Biochemist: The target is a DUF6883 domain-containing protein from Methylobacterium, possibly just one domain of it: MNPAKIVGYLLNLHHALGGPKAQFFLAFGFSVSDPETLGRAILDHAVPDHFAGRVVGKAGDIRLVYAGPIRTPDGRNPRIRTVWLAEAHNTARFITAYPDR

The starting design is an 84-residue minibinder: DYRKAKVEGGKLILSAEPNNPLVVLSLARVKKQYPDMYKGLLKVIDEFNQAVKAGDEEKAAFAFEELKDGFYQIDTEFLLAERQ

Backbone model:
């Protein structure tokens, strides 16, 4: 997980695209002072029970989509989607997370 | 440098990864279905290209990650919607 993306983007209210996402995550109890908690919650969200699909982009890139509750510090555990880019050796790279509806 | 982002021919275009995949979004569809993200994408595309022109790698890299996040979210949602 890229800590700079977590602290600099997903929890940063001042970015044109990231601000509304930051508002969402901060409202559920995540904190800029503890970015590892959001990072772990995103990793733990990508479990088989949440698997929502394998999507192939027009360029042939394979994306793995997960949908389900994310564990939040305030316990409300809202539903989100996470998207991962599939890579060699059964690995995937985190790309984005956002509210599911 | 593989990183390219532009508005061309009614499309939002991102060269998202080394050795090729373009993510291409219909400008009109994004404006209609994701109007706030549409405005943000246009702003960050401009910020990215200005940073590259100025040689400001820190700003360019951050802007580019913001673009990847937004492009992949919208493109993935469009692809999922087309399965219905």
């Amino acid at each position: 997980m890229n800590p700079a993306k977590i602290v600099g983007y997903l929890l940063n209210l001042h970015h044109a695209l990231g601000g509304p996402k930051a508002q969402f995550f901060l409202a559920f109890g995540f904190s800029v002072s503890d970015p590892e908690t959001l990072g772990r919650a995103i990793l733990d969200h990508a479990v088989p029970d949440h698997f929502a699909g394998r999507v192939v982009g027009k360029a042939g890139d394979i994306r793995l989509v997960y949908a389900g509750p994310i564990r939040t510090p305030d316990g409300r555990n809202p539903r989100i989607r996470t998207v991962w880019l599939a890579e060699a050796h059964n690995t995937a790279r985190f790309i984005t997370a956002y509210p599911d509806r | 440098d593989y990183r390219k982002a532009k508005v061309e021919g009614g499309k939002l275009i991102l060269s998202a990864e080394p050795n090729n995949p373009l993510v291409v979004l219909s400008l009109a569809r994004v404006k209609k279905q994701y109007p706030d993200m549409y405005k943000g994408l246009l702003k960050v595309i401009d910020e990215f290209n200005q940073a590259v022109k100025a040689g400001d790698e820190e700003k360019a890299a951050f802007a580019f990650e913001e673009l990847k996040d937004g492009f992949y979210q919208i493109d993935t949602e469009f692809l999922l919607a087309e399965r219905q």

What is the site like?

Structural biologist: The target offers helical residues including Lys5, Tyr9 and Lys21, a loop at His15 to Leu17, and strands bearing Val55, Arg63, Arg81, Ile95 and Tyr98. All structures and binding effects here come from computation, not measurement.

Biochemist: What happens with binder Phe62 to Ile and Glu66 to Ser?

Structural biologist: Both original residues touch target Tyr9 and His15, and Glu66 also meets Leu17 and hydrogen-bonds to that loop's backbone. Predicted affinity rises, making this variant the template, the design that later substitutions build on. Ile62 has no stable contact, while Ser66 touches target Tyr9 and hydrogen-bonds to His15. Serine may fit better here, though its effect isn't isolated.

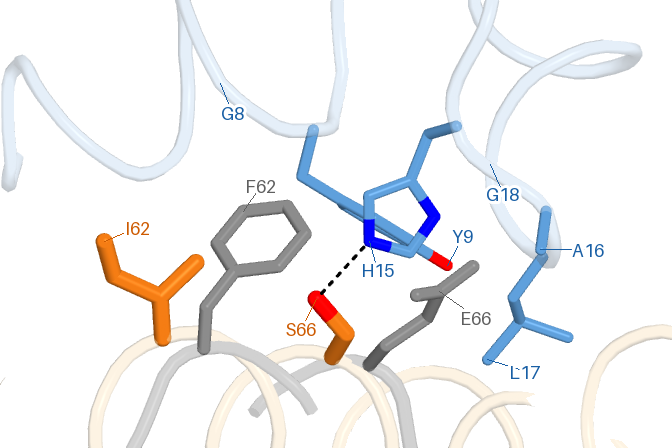
Phe62 to Ile and Glu66 to Ser near target Tyr9, His15 and Leu17, with old side chains gray, new ones orange and target residues blue. Here and below, any dashes link polar atoms that lie close in one sampled model; a bond that most other predictions lack is treated as absent in the text.

Biochemist: And Leu41 to Lys with Glu65 to Phe?

Structural biologist: Leu41 rests against target Leu17, and Glu65 grazes target Lys5. The predicted loss is large. Neither replacement holds a contact, and the binder sits differently, perhaps because a hydrophobic support is gone.

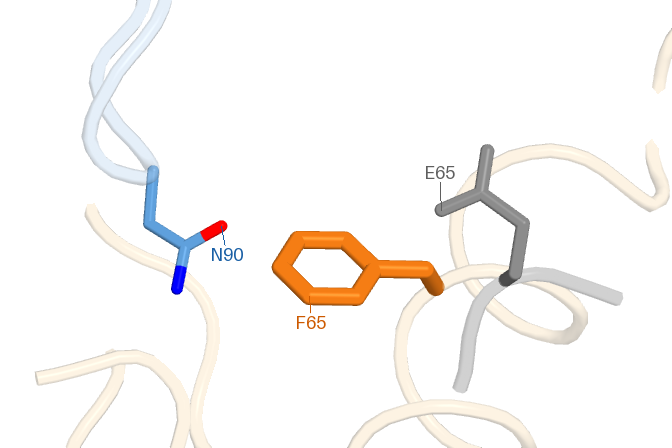
Glu65 to Phe near target Asn90, with the old binder overlaid on the new pose.

Biochemist: What about Ala61 to Ser?

Structural biologist: Ala61 has no lasting target contact. Predicted binding is essentially unchanged, so the template stays. Serine finds no partner either, which probably explains it.

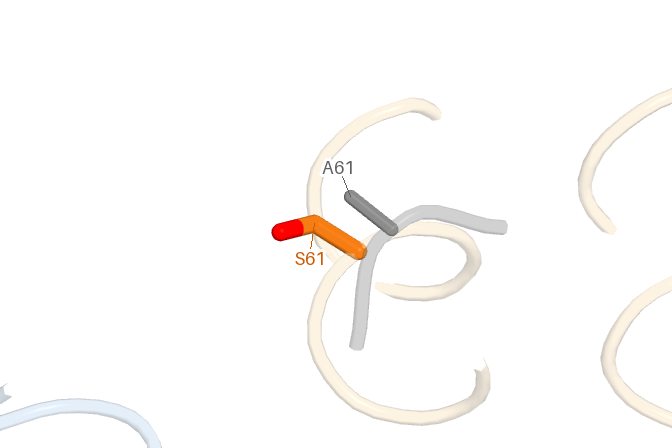
Ala61 to Ser, with no target residue near enough to draw.

Biochemist: Tyr72 to Ile with Glu77 to Asp?

Structural biologist: Tyr72 lies against target Arg63 and Ile95; Glu77 forms a salt bridge with target Arg81 and hydrogen-bonds to Tyr98. Predicted affinity falls. Both replacements keep those partners, but binder Thr76 leaves target Val83 while binder Leu80 reaches target Val65. The contacts offer no clear explanation.

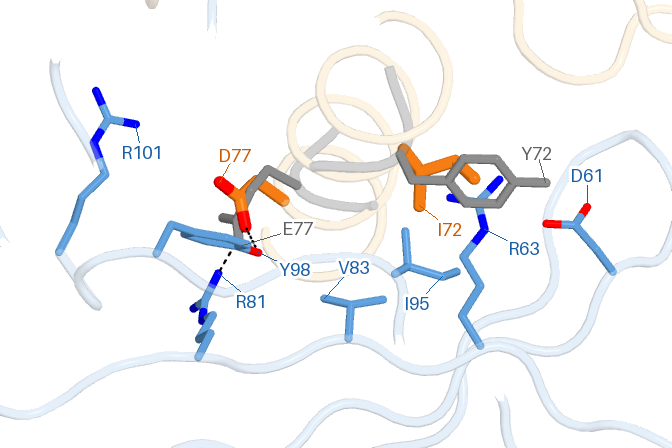
Tyr72 to Ile and Glu77 to Asp among target Arg63, Arg81, Ile95 and Tyr98.

Biochemist: How does Lys43 to Ile fare?

Structural biologist: Lys43 touches target Ala16. This brings a predicted gain and becomes the template. Isoleucine keeps the contact, and a nonpolar side chain plausibly suits alanine's methyl group better than a charged one.

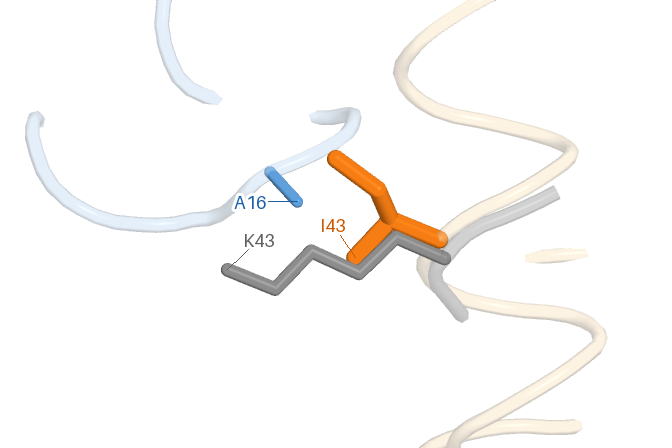
Lys43 to Ile beside target Ala16.

Biochemist: Asn19 to Asp, Lys68 to Val and Arg83 to Leu together?

Structural biologist: Asn19 has no regular partner, Lys68 sits near the like-charged target Arg93, and Arg83 hydrogen-bonds to the backbone of target Arg54. Predicted binding is much weaker. None of the replacements engages the target, and binder Thr76 loses target Val83. Any relief of repulsion seems outweighed, but the responsible substitution is unclear.

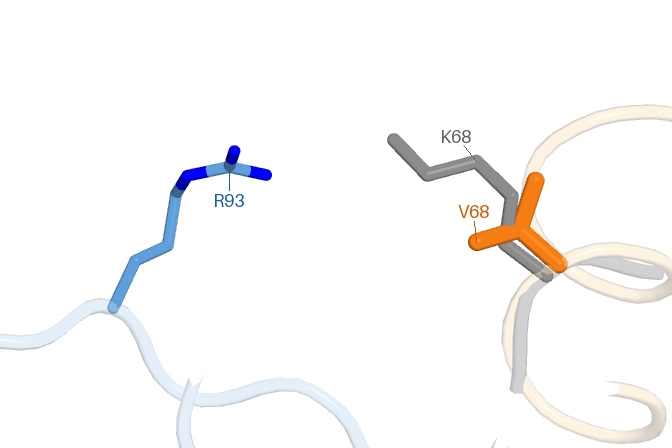
Lys68 to Val near target Arg93.

Biochemist: What of Gln73 to Trp with Leu79 to Tyr?

Structural biologist: Gln73 hydrogen-bonds to target Lys21 and touches Tyr98, while Leu79 meets target Val55. Predicted affinity falls sharply. The rings keep those neighbors, but the Lys21 hydrogen bond disappears, as does the one from binder Arg83. Tryptophan lacks glutamine's accepting oxygen, and either ring may be too bulky.

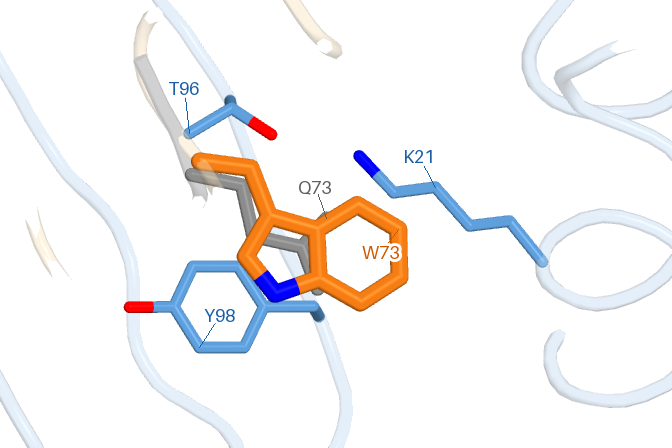
Gln73 to Trp beside target Lys21, Thr96 and Tyr98.

Biochemist: And Tyr72 to Arg with Gln73 to Leu?

Structural biologist: The originals span target Arg63, Ile95, Lys21 and Tyr98. There is a large predicted loss. The binder cannot be placed reliably, so its new contacts are unknown. Arginine might repel target Arg63, and leucine's side chain cannot hydrogen-bond.

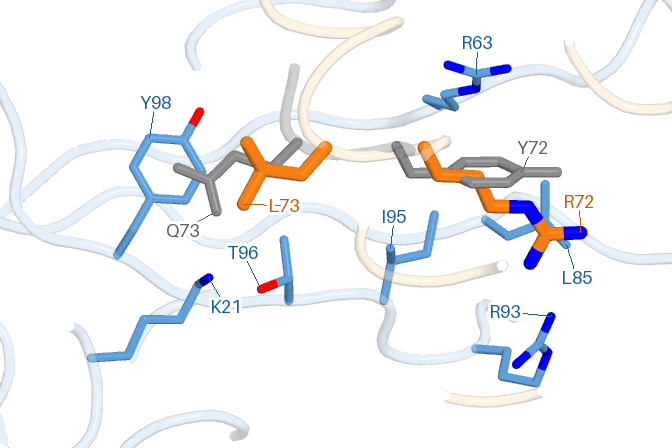
Tyr72 to Arg and Gln73 to Leu with target Lys21, Arg63, Ile95 and Tyr98.

Biochemist: What about Leu27 to Glu, Ile62 to Phe and Arg83 to Leu?

Structural biologist: Only Arg83 has a consistent contact, with the backbone of target Arg54. Predicted binding is stronger, and all three enter the template. Phe62 now lies against target Ala4, Gly8 and Tyr9, while Glu27 and Leu83 lack partners. Binder Lys68 also ends up away from target Arg93. The ring's packing is a plausible but unproven cause, and the backbone bond appears dispensable.

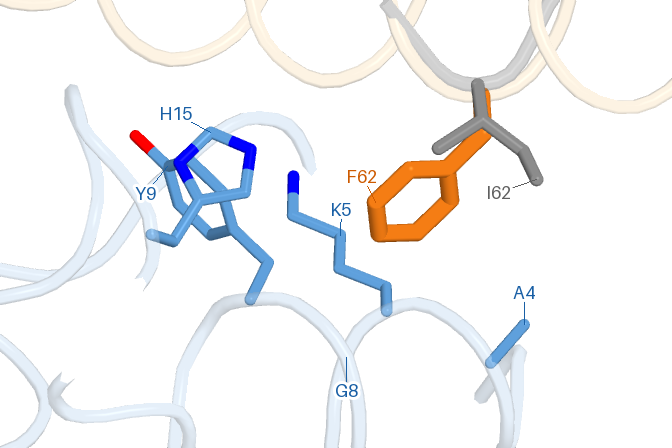
Ile62 to Phe near target Ala4, Gly8 and Tyr9.

Biochemist: Ile43 to Val?

Structural biologist: Ile43 contacts target Ala16. Predicted affinity holds about level, and the template keeps isoleucine. Valine makes the same contact, suggesting either branched side chain suffices.

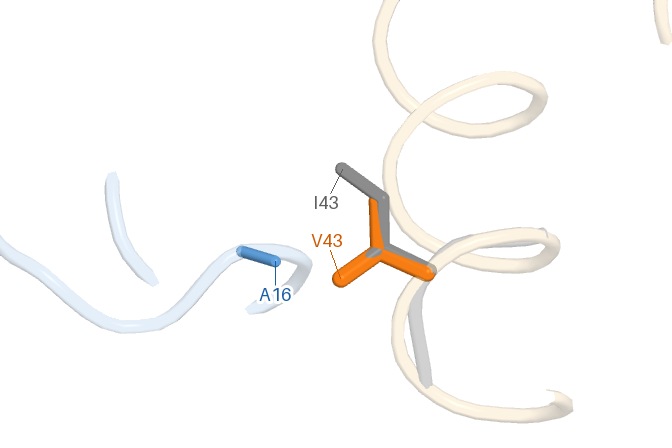
Ile43 to Val beside target Ala16.

Biochemist: How about Leu22 to Ser with Asp69 to Tyr?

Structural biologist: Leu22 only brushes target Ala59, Asp61 and Arg63. Asp69 forms salt bridges with target Lys5 and Lys21 and hydrogen-bonds to Tyr9 and Thr96. Predicted affinity falls steeply. Tyr69 touches target Lys5, Tyr9 and Ile95 without any of those bonds, and Ser22 just grazes target Ala59. Losing the polar network probably matters most, though both substitutions could contribute.

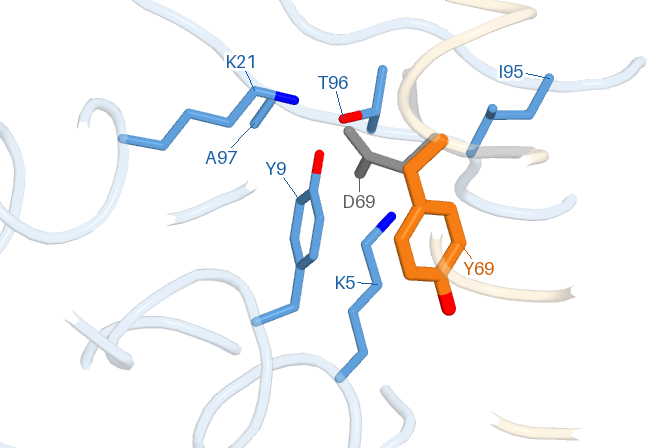
Asp69 to Tyr among target Lys5, Tyr9, Lys21 and Thr96.

Biochemist: Leu22 to Ala, Phe62 to Met and Tyr72 to Arg?

Structural biologist: Leu22 is peripheral, Phe62 covers target Ala4, Gly8 and Tyr9, and Tyr72 meets target Arg63 and Ile95. The variant shows a large predicted loss. Met62 scarcely reaches target Gly8, and Arg72 retains only target Ile95. Giving up two aromatic surfaces may be the cost.

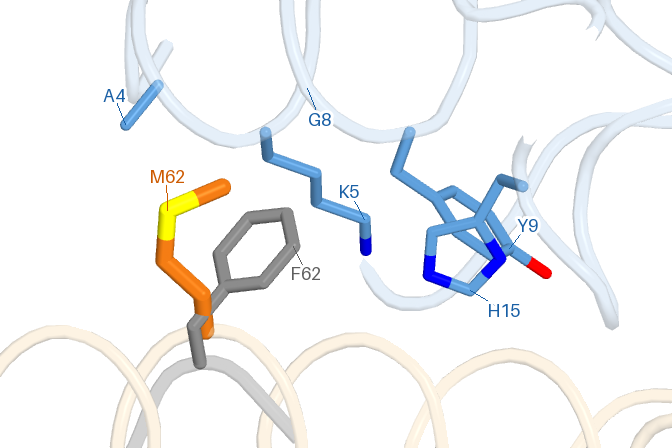
Phe62 to Met near target Ala4, Gly8 and Tyr9.

Biochemist: What follows from Asp75 to Glu with Leu79 to Ala?

Structural biologist: Asp75 pairs with target Arg63, and Leu79 leans on target Val55. Predicted binding is weaker. Glu75 keeps the salt bridge and adds a hydrogen bond to the backbone of target Lys58, and Ala79 still touches Val55. Alanine may bury less surface, but the contacts alone don't settle it.

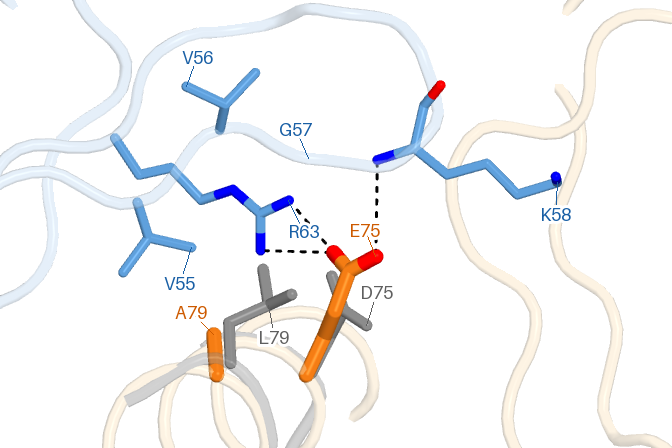
Asp75 to Glu and Leu79 to Ala near target Val55, Lys58 and Arg63.

Biochemist: And Gly70 to Lys?

Structural biologist: Gly70 lightly touches target Tyr9 and Leu17. Predicted binding is far weaker. The lysine presses against Leu17 and brings its positive charge near target Lys21, while binder Met37 loses its contact. Crowding and repulsion are both likely.

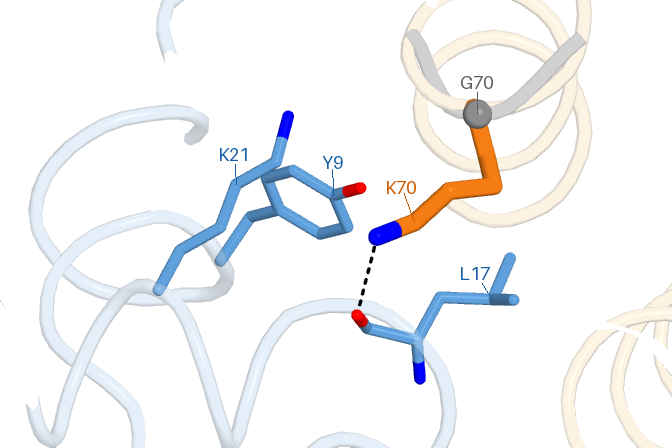
Gly70 to Lys among target Tyr9, Leu17 and Lys21.

Biochemist: Gly40 to Ser?

Structural biologist: Gly40 skims target Ala16 and Leu17. Predicted affinity hardly moves, so the template stands. Serine contacts both and hydrogen-bonds to the Ala16 backbone. Binder Val44 takes over from binder Met37 against target Leu17, so the changes may cancel.

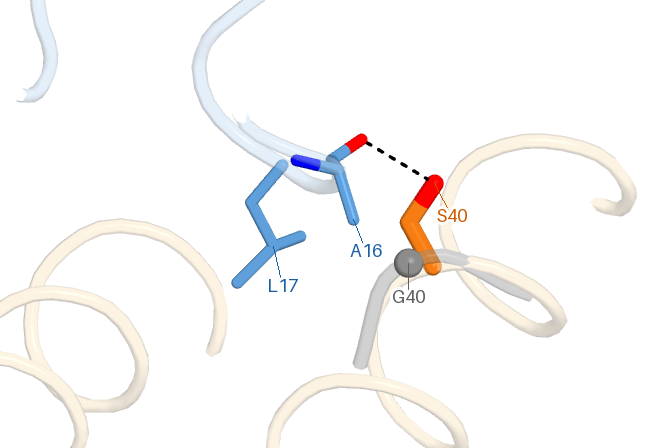
Gly40 to Ser beside target Ala16 and Leu17.

Biochemist: What about Val44 to Trp?

Structural biologist: Val44 sits at the fringe of target His15, Ala16 and Leu17. The result is a predicted loss. Tryptophan touches and hydrogen-bonds to His15, but binder Phe62 trades target Ala4 and Tyr9 for His15, and binder Lys68 nears target Arg93. The added bulk may disturb better packing nearby.

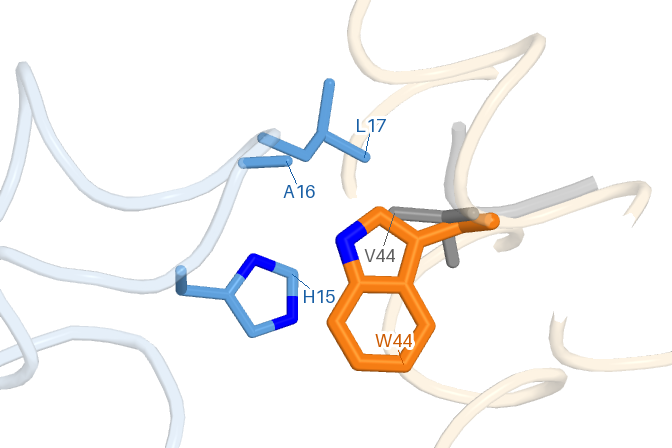
Val44 to Trp beside target His15, Ala16 and Leu17.

Biochemist: Which design comes out best overall?

Structural biologist: The template carrying Leu27 to Glu, Lys43 to Ile, Glu66 to Ser and Arg83 to Leu, with Phe62 restored. Its predicted binding is much stronger than the starting design's, and its interface is modelled with confidence.

Its sequence is: DYRKAKVEGGKLILSAEPNNPLVVLSEARVKKQYPDMYKGLLIVIDEFNQAVKAGDEEKAAFAFESLKDGFYQIDTEFLLAELQ

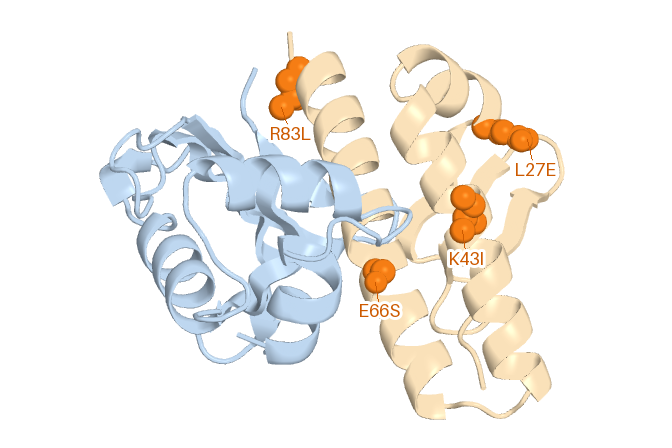
The final complex, with the target pale blue, the binder pale orange and side chains that differ from the start as orange spheres.

Biochemist: So what does this target want from a binder?

Structural biologist: The predictions favor a third helix that answers the target's positive charges: Asp69 for target Lys5 and Lys21, Asp75 for target Arg63, and Glu77 for target Arg81. Binder Ser66, Gln73 and Thr76 add hydrogen bonds, aromatic Phe62 and Tyr72 supply packing, and Leu79 and Leu80 cover target Val55. On the binder's second helix, they favor nonpolar Met37, Leu41 and Ile43 or Val43 against target Ala16 and Leu17. They disfavor lysine at binder position 70, tryptophan at 44 and, judging from combined substitutions, arginine at 72 or losing the polar groups at 69 and 73.